# Shaping a minibinder against the immunity protein Tdi1

A glutamine juts from the last helix of the target, offering an amide that can both donate and accept hydrogen bonds. Beside it lie a short hydrophobic ridge and a patch of acidic side chains. The target is a Tdi1 C-terminal domain-containing immunity protein of the type VI secretion system, from Pseudomonadota, and the binder has 66 residues.

Target sequence: MYHFLEEEKGKDWLDEWASITGDFDQIKAYTDLGDVFLVNSQTNEIGLLMTMANNFHEMGFTDWNEFQEVVMSNPNFQEDVVQKSFIYKVKEHCGELGDYEVYIPTPYPCLGGSGEPETHKKGDLWVYLAISSQTFAKI

Starting binder: MSKRTKENLEKLKEGGLWFQEIVLSADPEDQKKMVRLRRLAKKGKMTEEDIKEFERIIEKVEKANQ

Predicted structure:
Amino acid sequence: MYHFLEEEKGKDWLDEWASITGDFDQIKAYTDLGDVFLVNSQTNEIGLLMTMANNFHEMGFTDWNEFQEVVMSNPNFQEDVVQKSFIYKVKEHCGELGDYEVYIPTPYPCLGGSGEPETHKKGDLWVYLAISSQTFAKI
Amino acid sequence: MSKRTKENLEKLKEGGLWFQEIVLSADPEDQKKMVRLRRLAKKGKMTEEDIKEFERIIEKVEKANQ
Repeated sequence: MYHFLEEEKGKDWLDEWASITGDFDQIKAYTDLGDVFLVNSQTNEIGLLMTMANNFHEMGFTDWNEFQEVVMSNPNFQEDVVQKSFIYKVKEHCGELGDYEVYIPTPYPCLGGSGEPETHKKGDLWVYLAISSQTFAKI
Repeated sequence: MSKRTKENLEKLKEGGLWFQEIVLSADPEDQKKMVRLRRLAKKGKMTEEDIKEFERIIEKVEKANQ
């Protein structure tokens, strides 16, 4: 359900989300649903970009290993925030993800889609980050 | 360059729902190219080759939407 990056990929994708992510400039991980864990490289603060929710949440941690052990491994966080059971249903419908792939509801719920597991398609993470931000630019 | 291409390059830099619709109408490889082309356009770093690639993708998307 989590995918960890060994090296962050370009700040350039973050420009599209910068209005809510601010100074958070490193991608540490993404989820099967295209949510993104970010780090501020100057303060080591950790945040979560929830892309389809158009929401960025500062997590209150500054140690990545501690955050993984305390928060990301917590079953309630996995179910309530990461949506582990929902991801399992989407995976049953769409199949396994490849590298830098995420499950994308089509159409987006904010554009009238049902959000049901069967509406999801596999898509590229970087494309998804670039174009999903455009939906909220009008809101 | 043509007036149409000039107008489309301005739309590429602006982005928004026009950009989202173009990308979603493109095949997966062209989607990746469009994302890269938009970033180059915003930085003023598109080459002549990049503009030709942009024109190719737009024409392909428009033909598919006839």

That glutamine is target Gln134. At the start, it hydrogen-bonds to the backbone of binder Gly16 and lies against binder Phe19. The binder's second helix covers target Ile131, while its third crosses target Val127 and Ala130 and brings basic side chains to target Asp12 and Glu16.

Each step edits the running best and is compared with it. All structures and outcomes here are computed, by predicting each complex and assessing its interface, and none is measured.

## Step 1: Gly15His

Gly15His, in the binder loop before helix 2, ranks lower than the starting design. The glycine only grazes target Gln134, and with histidine the binder cannot be placed reliably. So faint a contact explains little, but glycine may allow a turn that a larger residue resists.

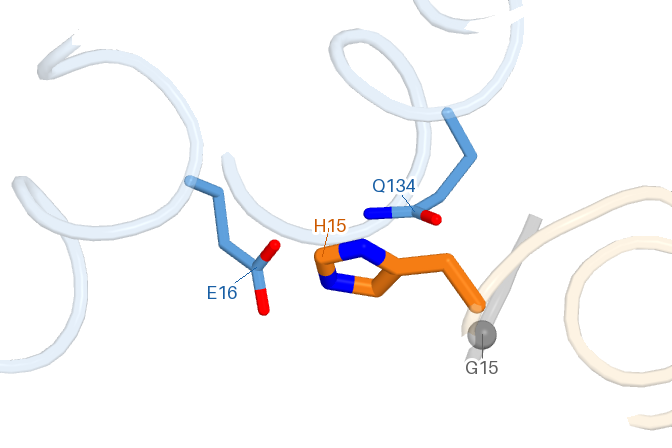
Gly15His is overlaid on the earlier pose near target Glu16 and Gln134, with the old side chain gray, the new one orange and target residues blue. These views use one predicted model apiece and draw its polar contacts as dashes; the text follows the consensus of the predictions, so the two can differ.

## Step 2: Leu17Gln

Leu17Gln, at the start of helix 2, also ranks lower. The leucine brushes target Thr135, whereas the glutamine brushes target Lys138. Farther away, binder Phe19 leaves target Gln134 and binder Lys42 loses its salt bridge to target Glu16, which suggests a shift in how the whole binder sits.

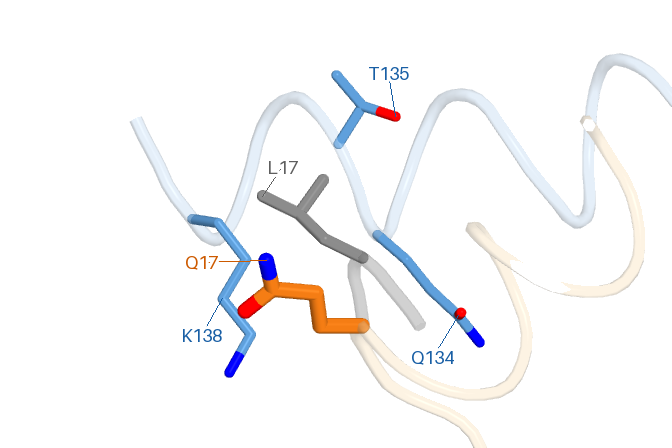
Leu17Gln is shown with target Gln134, Thr135 and Lys138.

## Step 3: Lys42His

With Lys42His in helix 3, the design ranks far lower. The lysine forms a salt bridge with target Glu16, while the variant has no dependable docking. Histidine is shorter and mostly uncharged at neutral pH, so it probably lacks the reach and charge this acidic patch calls for.

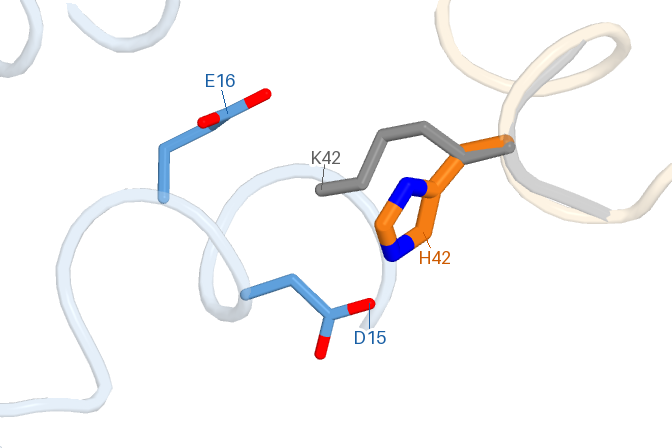
Lys42His is overlaid on the earlier pose beside target Asp15 and Glu16.

## Step 4: Arg36Glu

Arg36Glu, a charge reversal in helix 3, ranks far higher and becomes the running best. Neither side chain makes lasting contact with the target, and binder Leu24 even loses its packing against target Ile131, so the contacts do not explain the gain. One possibility is that glutamate steadies the helix by easing repulsion among binder Lys32, Lys33 and Arg39. Glu36 is carried forward.

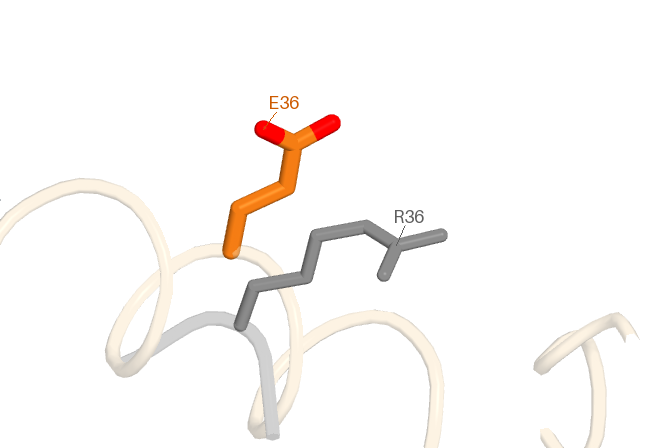
Arg36Glu is shown with no target residue close enough to draw.

## Step 5: Gly15Arg and Gln20Arg

Together, Gly15Arg and Gln20Arg rank far lower than the running best. Gly15 skims target Gln134, while Gln20, in helix 2, rests on target Ile131 and hydrogen-bonds to target Thr135. With both arginines, the binder's placement is uncertain. A long, charged side chain may fit poorly in either spot, but the effects cannot be separated.

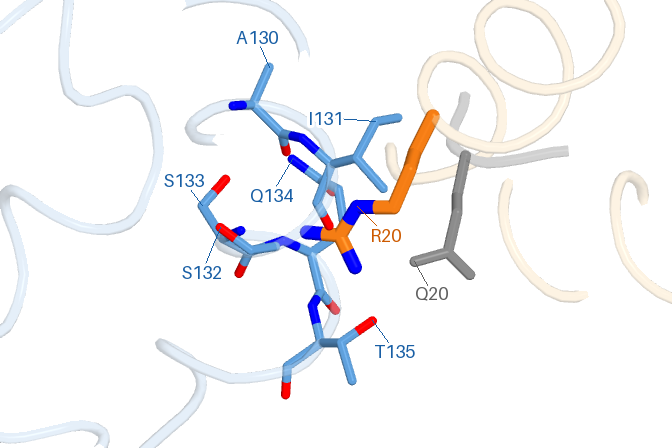
Gln20Arg is overlaid on the earlier pose along target residues Ala130 to Thr135.

## Step 6: Gly16Ser

The loop edit Gly16Ser ranks far lower. The glycine backbone hydrogen-bonds to target Gln134, but serine keeps only a glancing contact there. Glycine can adopt backbone angles that are costly for other residues, and it permits a very close approach. Either property could explain why so small a side chain displaces the bond.

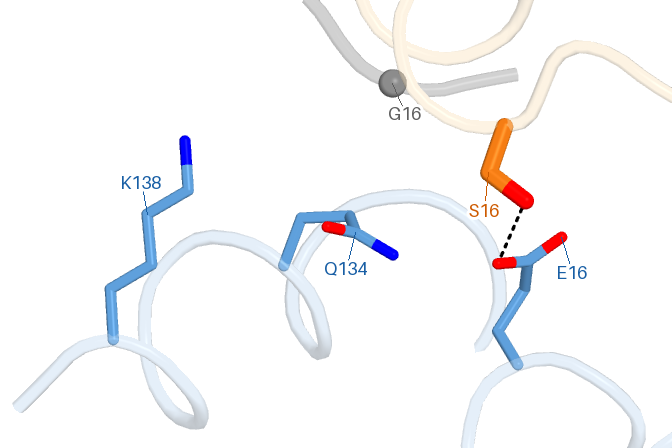
Gly16Ser is shown among target Glu16, Gln134 and Lys138.

## Step 7: Gly16Asn and Lys32Arg

Pairing Gly16Asn with Lys32Arg gives a design that ranks far lower. Beforehand, Gly16 bonds to target Gln134 and Lys32, in helix 3, lies against target Asp124. Afterward, no trustworthy arrangement emerges. Arginine preserves the positive charge, so step 6 makes the loop edit the likelier cause, although Lys32Arg is not tested alone.

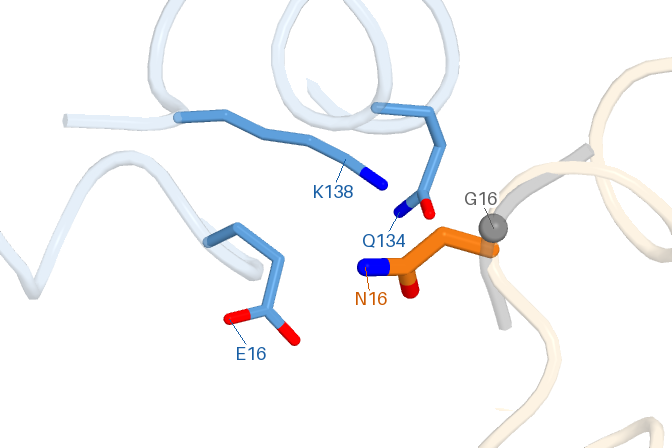
Gly16Asn is overlaid on the earlier pose near target Glu16, Gln134 and Lys138.

## Step 8: Gly16Thr

Gly16Thr ranks far lower as well. The backbone hydrogen bond to target Gln134 gives way to a complex too uncertain to interpret. Threonine branches right next to the backbone and restricts it more than serine does, which fits the inference that this loop needs glycine's freedom or small size.

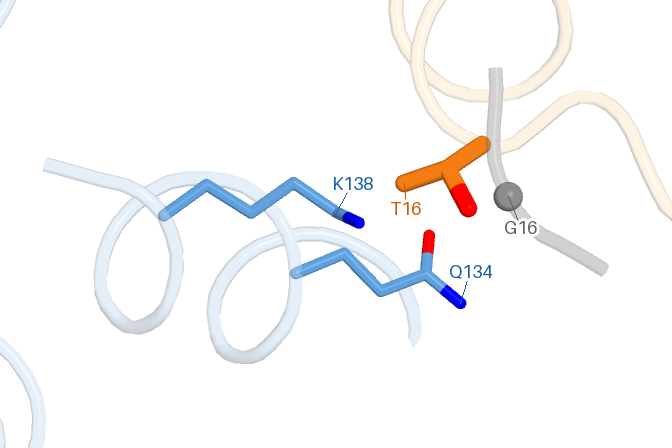
Gly16Thr is shown beside target Gln134 and Lys138.

## Step 9: Leu24Phe

Near the end of helix 2, Leu24Phe drops the design far lower in rank. The leucine has no persistent target contact in the running best, yet phenylalanine leaves the docking in doubt. No lost contact accounts for this. Since Leu24 touches target Ile131 in the starting design, a rigid ring here may crowd the edge of the interface.

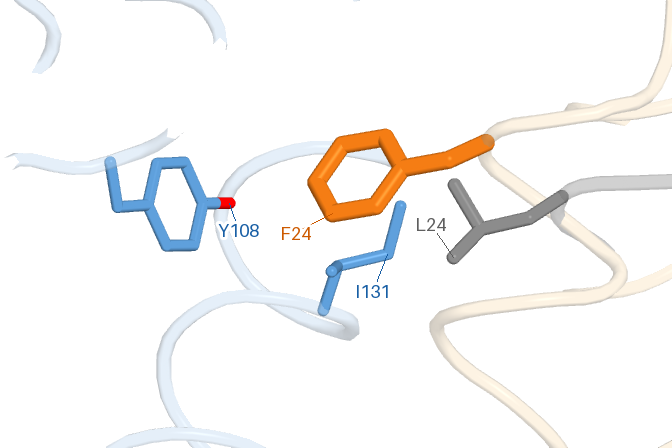
Leu24Phe is shown with target Tyr108 and Ile131.

## Step 10: Phe19Val

The design carrying Phe19Val, in helix 2, ranks far lower. Phenylalanine lies against target Gln134, whereas the valine variant finds no convincing position on the target. Valine probably cannot span the gap that the broad ring fills, and its branched shape is also less suited to a helix.

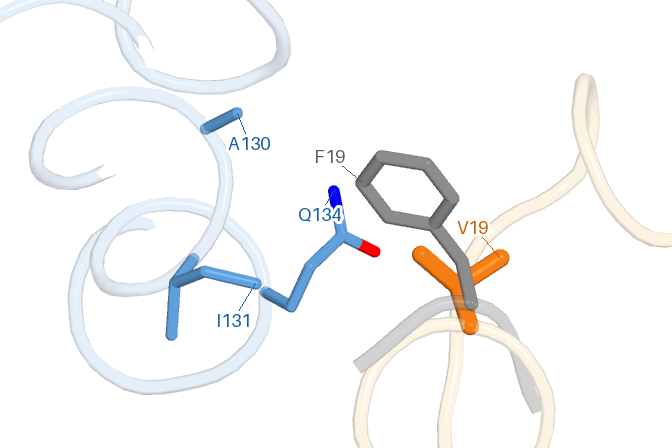
Phe19Val is overlaid on the earlier pose facing target Ala130, Ile131 and Gln134.

## Step 11: Arg38Ala

Arg38Ala, in helix 3, ranks far lower. In the running best, the arginine forms salt bridges with target Asp15 and Glu16, and without it the predicted complex is unreliable. Alanine suits a helix well, so the likely cost is the missing positive group that reaches these neighboring carboxylates.

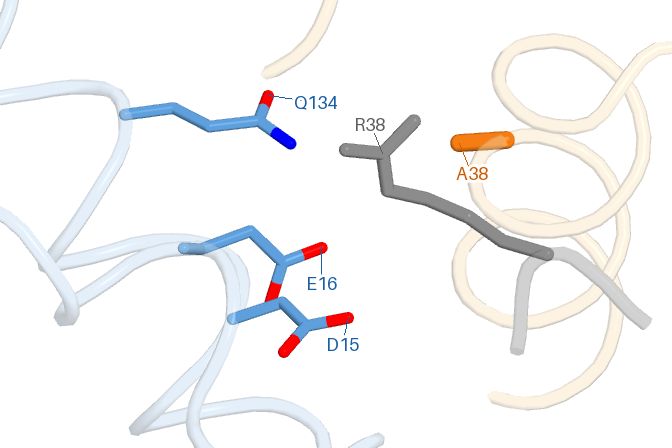
Arg38Ala is shown with target Asp15, Glu16 and Gln134.

## Step 12: Gly16Asn and Val23Ile

The combination of Gly16Asn and Val23Ile ranks far lower. In helix 2, isoleucine meets target Ile131 just as valine does. In the loop, asparagine loses the backbone hydrogen bond and merely grazes target Glu16 and Gln134. This points toward position 16, though the effect of Val23Ile alone remains unknown.

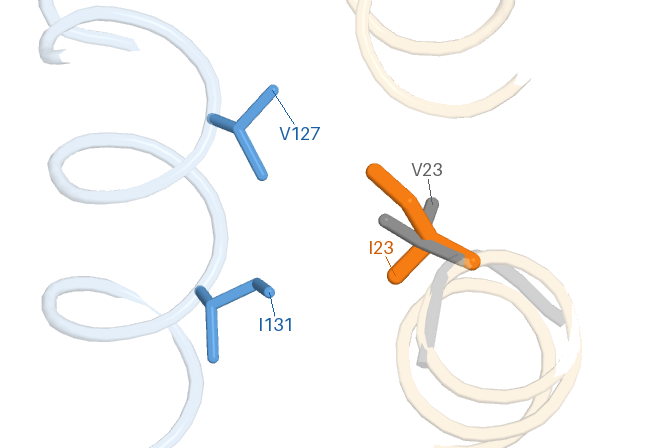
Val23Ile is shown next to target Val127 and Ile131.

## Step 13: Arg39Gln

With Arg39Gln in helix 3, the binder ranks far lower. Like arginine, glutamine lies against target Asp12 and Trp13, and it adds a hydrogen bond to the Asp12 backbone.

The larger changes are elsewhere. Binder Gly16 switches its backbone bond from target Gln134 to Glu16, and binder Phe19 leaves Gln134. Binder Gln20 gives up its bond to target Thr135, instead bonding to the backbone of target Ala130 and leaning on Gln134. The shorter, neutral residue seems to draw the binder into a less favorable seat, so a new local bond need not improve the whole.

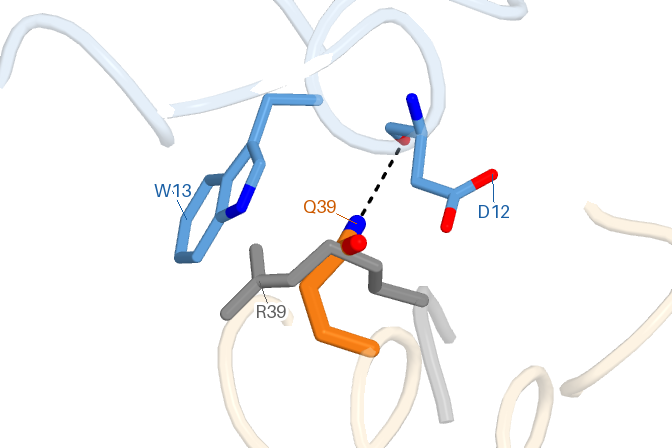
Arg39Gln is shown against target Asp12 and Trp13.

## Step 14: Glu14Asn and Lys43Ser

Glu14Asn with Lys43Ser ranks higher, and both edits join Glu36 in the running best. At the end of helix 1, Glu14 has no regular partner on the target, but Asn14 makes a backbone hydrogen bond to target Lys138. In helix 3, Ser43 gives up the lysine's packing and salt bridge with target Asp12.

Meanwhile, binder Phe19 gains contact with target Ala130, binder Gln20 with target Gln134, and binder Arg38 with target Asp15. A closer overall fit appears to outweigh the lost salt bridge, but neither edit can take the credit alone.

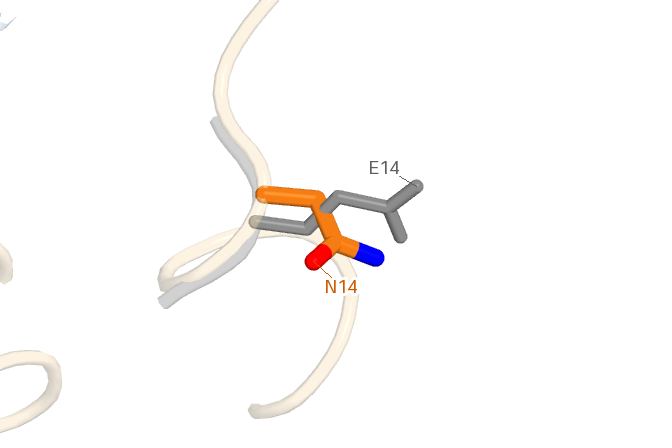
Glu14Asn is shown with no target residue within drawing range.

## Step 15: Glu21Asp

Glu21Asp, in helix 2, ranks far lower than the new running best. Neither acid holds a contact with the target. Even so, binder Asn14 and Gly16 lose their backbone bonds to target Lys138 and Gln134, respectively, and binder Phe19 parts from target Ala130. Aspartate favors helices less than glutamate does, so it may unsettle helix 2 and the loop before it.

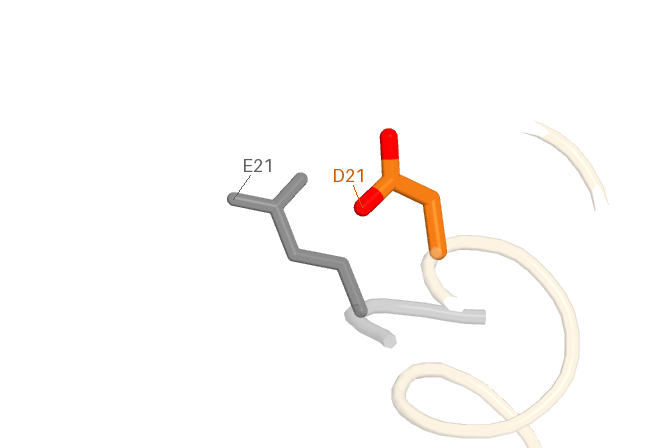
Glu21Asp is shown with no target residue near enough to include.

## Step 16: Leu17Lys

Leu17Lys ranks about level with the running best, which keeps its leucine. Neither residue engages the target consistently from this first turn of helix 2. The position evidently need not be hydrophobic in this design. The loss with glutamine in step 2 arises in a different background, so tolerance may depend on both the substitute and its surroundings.

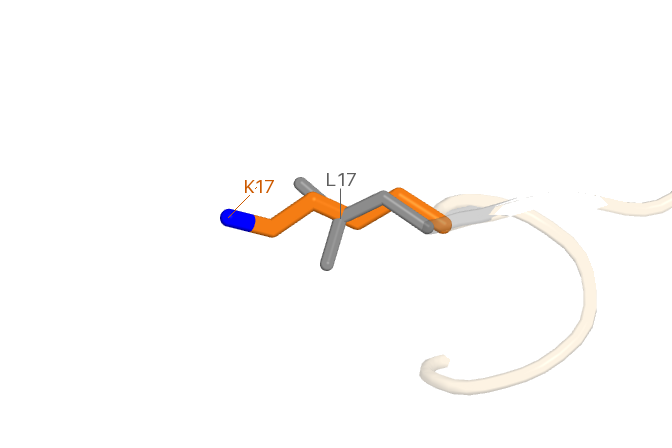
Leu17Lys is shown with no target residue close enough to appear.

## Step 17: Gly16Tyr and Phe19Leu

Made together, Gly16Tyr and Phe19Leu rank far lower. Tyrosine spreads over target Gln134, Thr135 and Lys138 but lacks glycine's backbone bond. Where Phe19 covers target Ala130, Ile131 and Gln134, leucine reaches only Gln134. Binder Asn14 also loses its bond to target Lys138, and binder Gln20 its packing against Gln134. The added bulk apparently cannot replace the earlier close fit, though either edit may contribute.

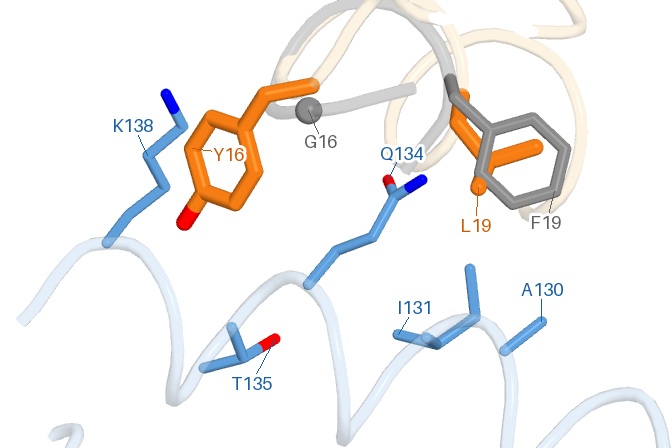
Gly16Tyr and Phe19Leu are shown with target Ala130, Ile131, Gln134, Thr135 and Lys138.

## The resulting design

The best design overall comes from step 14. It carries Glu14Asn, Arg36Glu and Lys43Ser, ranks far higher than the start, and has a confidently predicted interface.

Final binder: MSKRTKENLEKLKNGGLWFQEIVLSADPEDQKKMVELRRLAKSGKMTEEDIKEFERIIEKVEKANQ

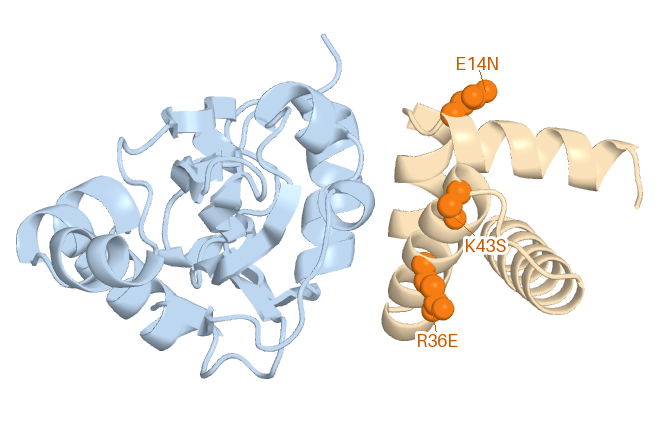
The final complex shows the target in pale blue and the binder in pale orange, with the side chains from Glu14Asn, Arg36Glu and Lys43Ser as orange spheres.

## What this target wants from a binder

The predictions favor a close backbone approach to the end of the target's last helix. Binder Gly16 bonds to target Gln134, and binder Asn14 to target Lys138. Every design that replaces Gly15 or Gly16 ranks lower, so glycine is preferred at both.

Along the hydrophobic ridge, the favored design has an aromatic ring at binder position 19, spanning target Ala130, Ile131 and Gln134. Beside it, the neutral amide of binder Gln20 bonds to target Thr135 and the Ile131 backbone. Aliphatic binder residues complete the cover, with Val23 and Leu24 on target Ile131 and Val35 on target Val127 and Ala130, flanked by binder Gln31 and Lys32.

At the acidic patch, the predictions favor long, positive side chains. Binder Arg38 pairs with target Asp15 and Glu16, binder Lys42 pairs with Glu16, and binder Arg39 rests on target Asp12 and Trp13. The salt bridge from binder position 43 is dispensable, at least alongside Glu14Asn.

Away from direct contact, glutamate is favored at binder positions 21 and 36, perhaps because it supports the helices. The edits to avoid, on these predictions, are those that add side chains to the glycine loop, shrink Phe19, shorten Glu21, put a ring at position 24, or remove the charge at 38, 39 or 42.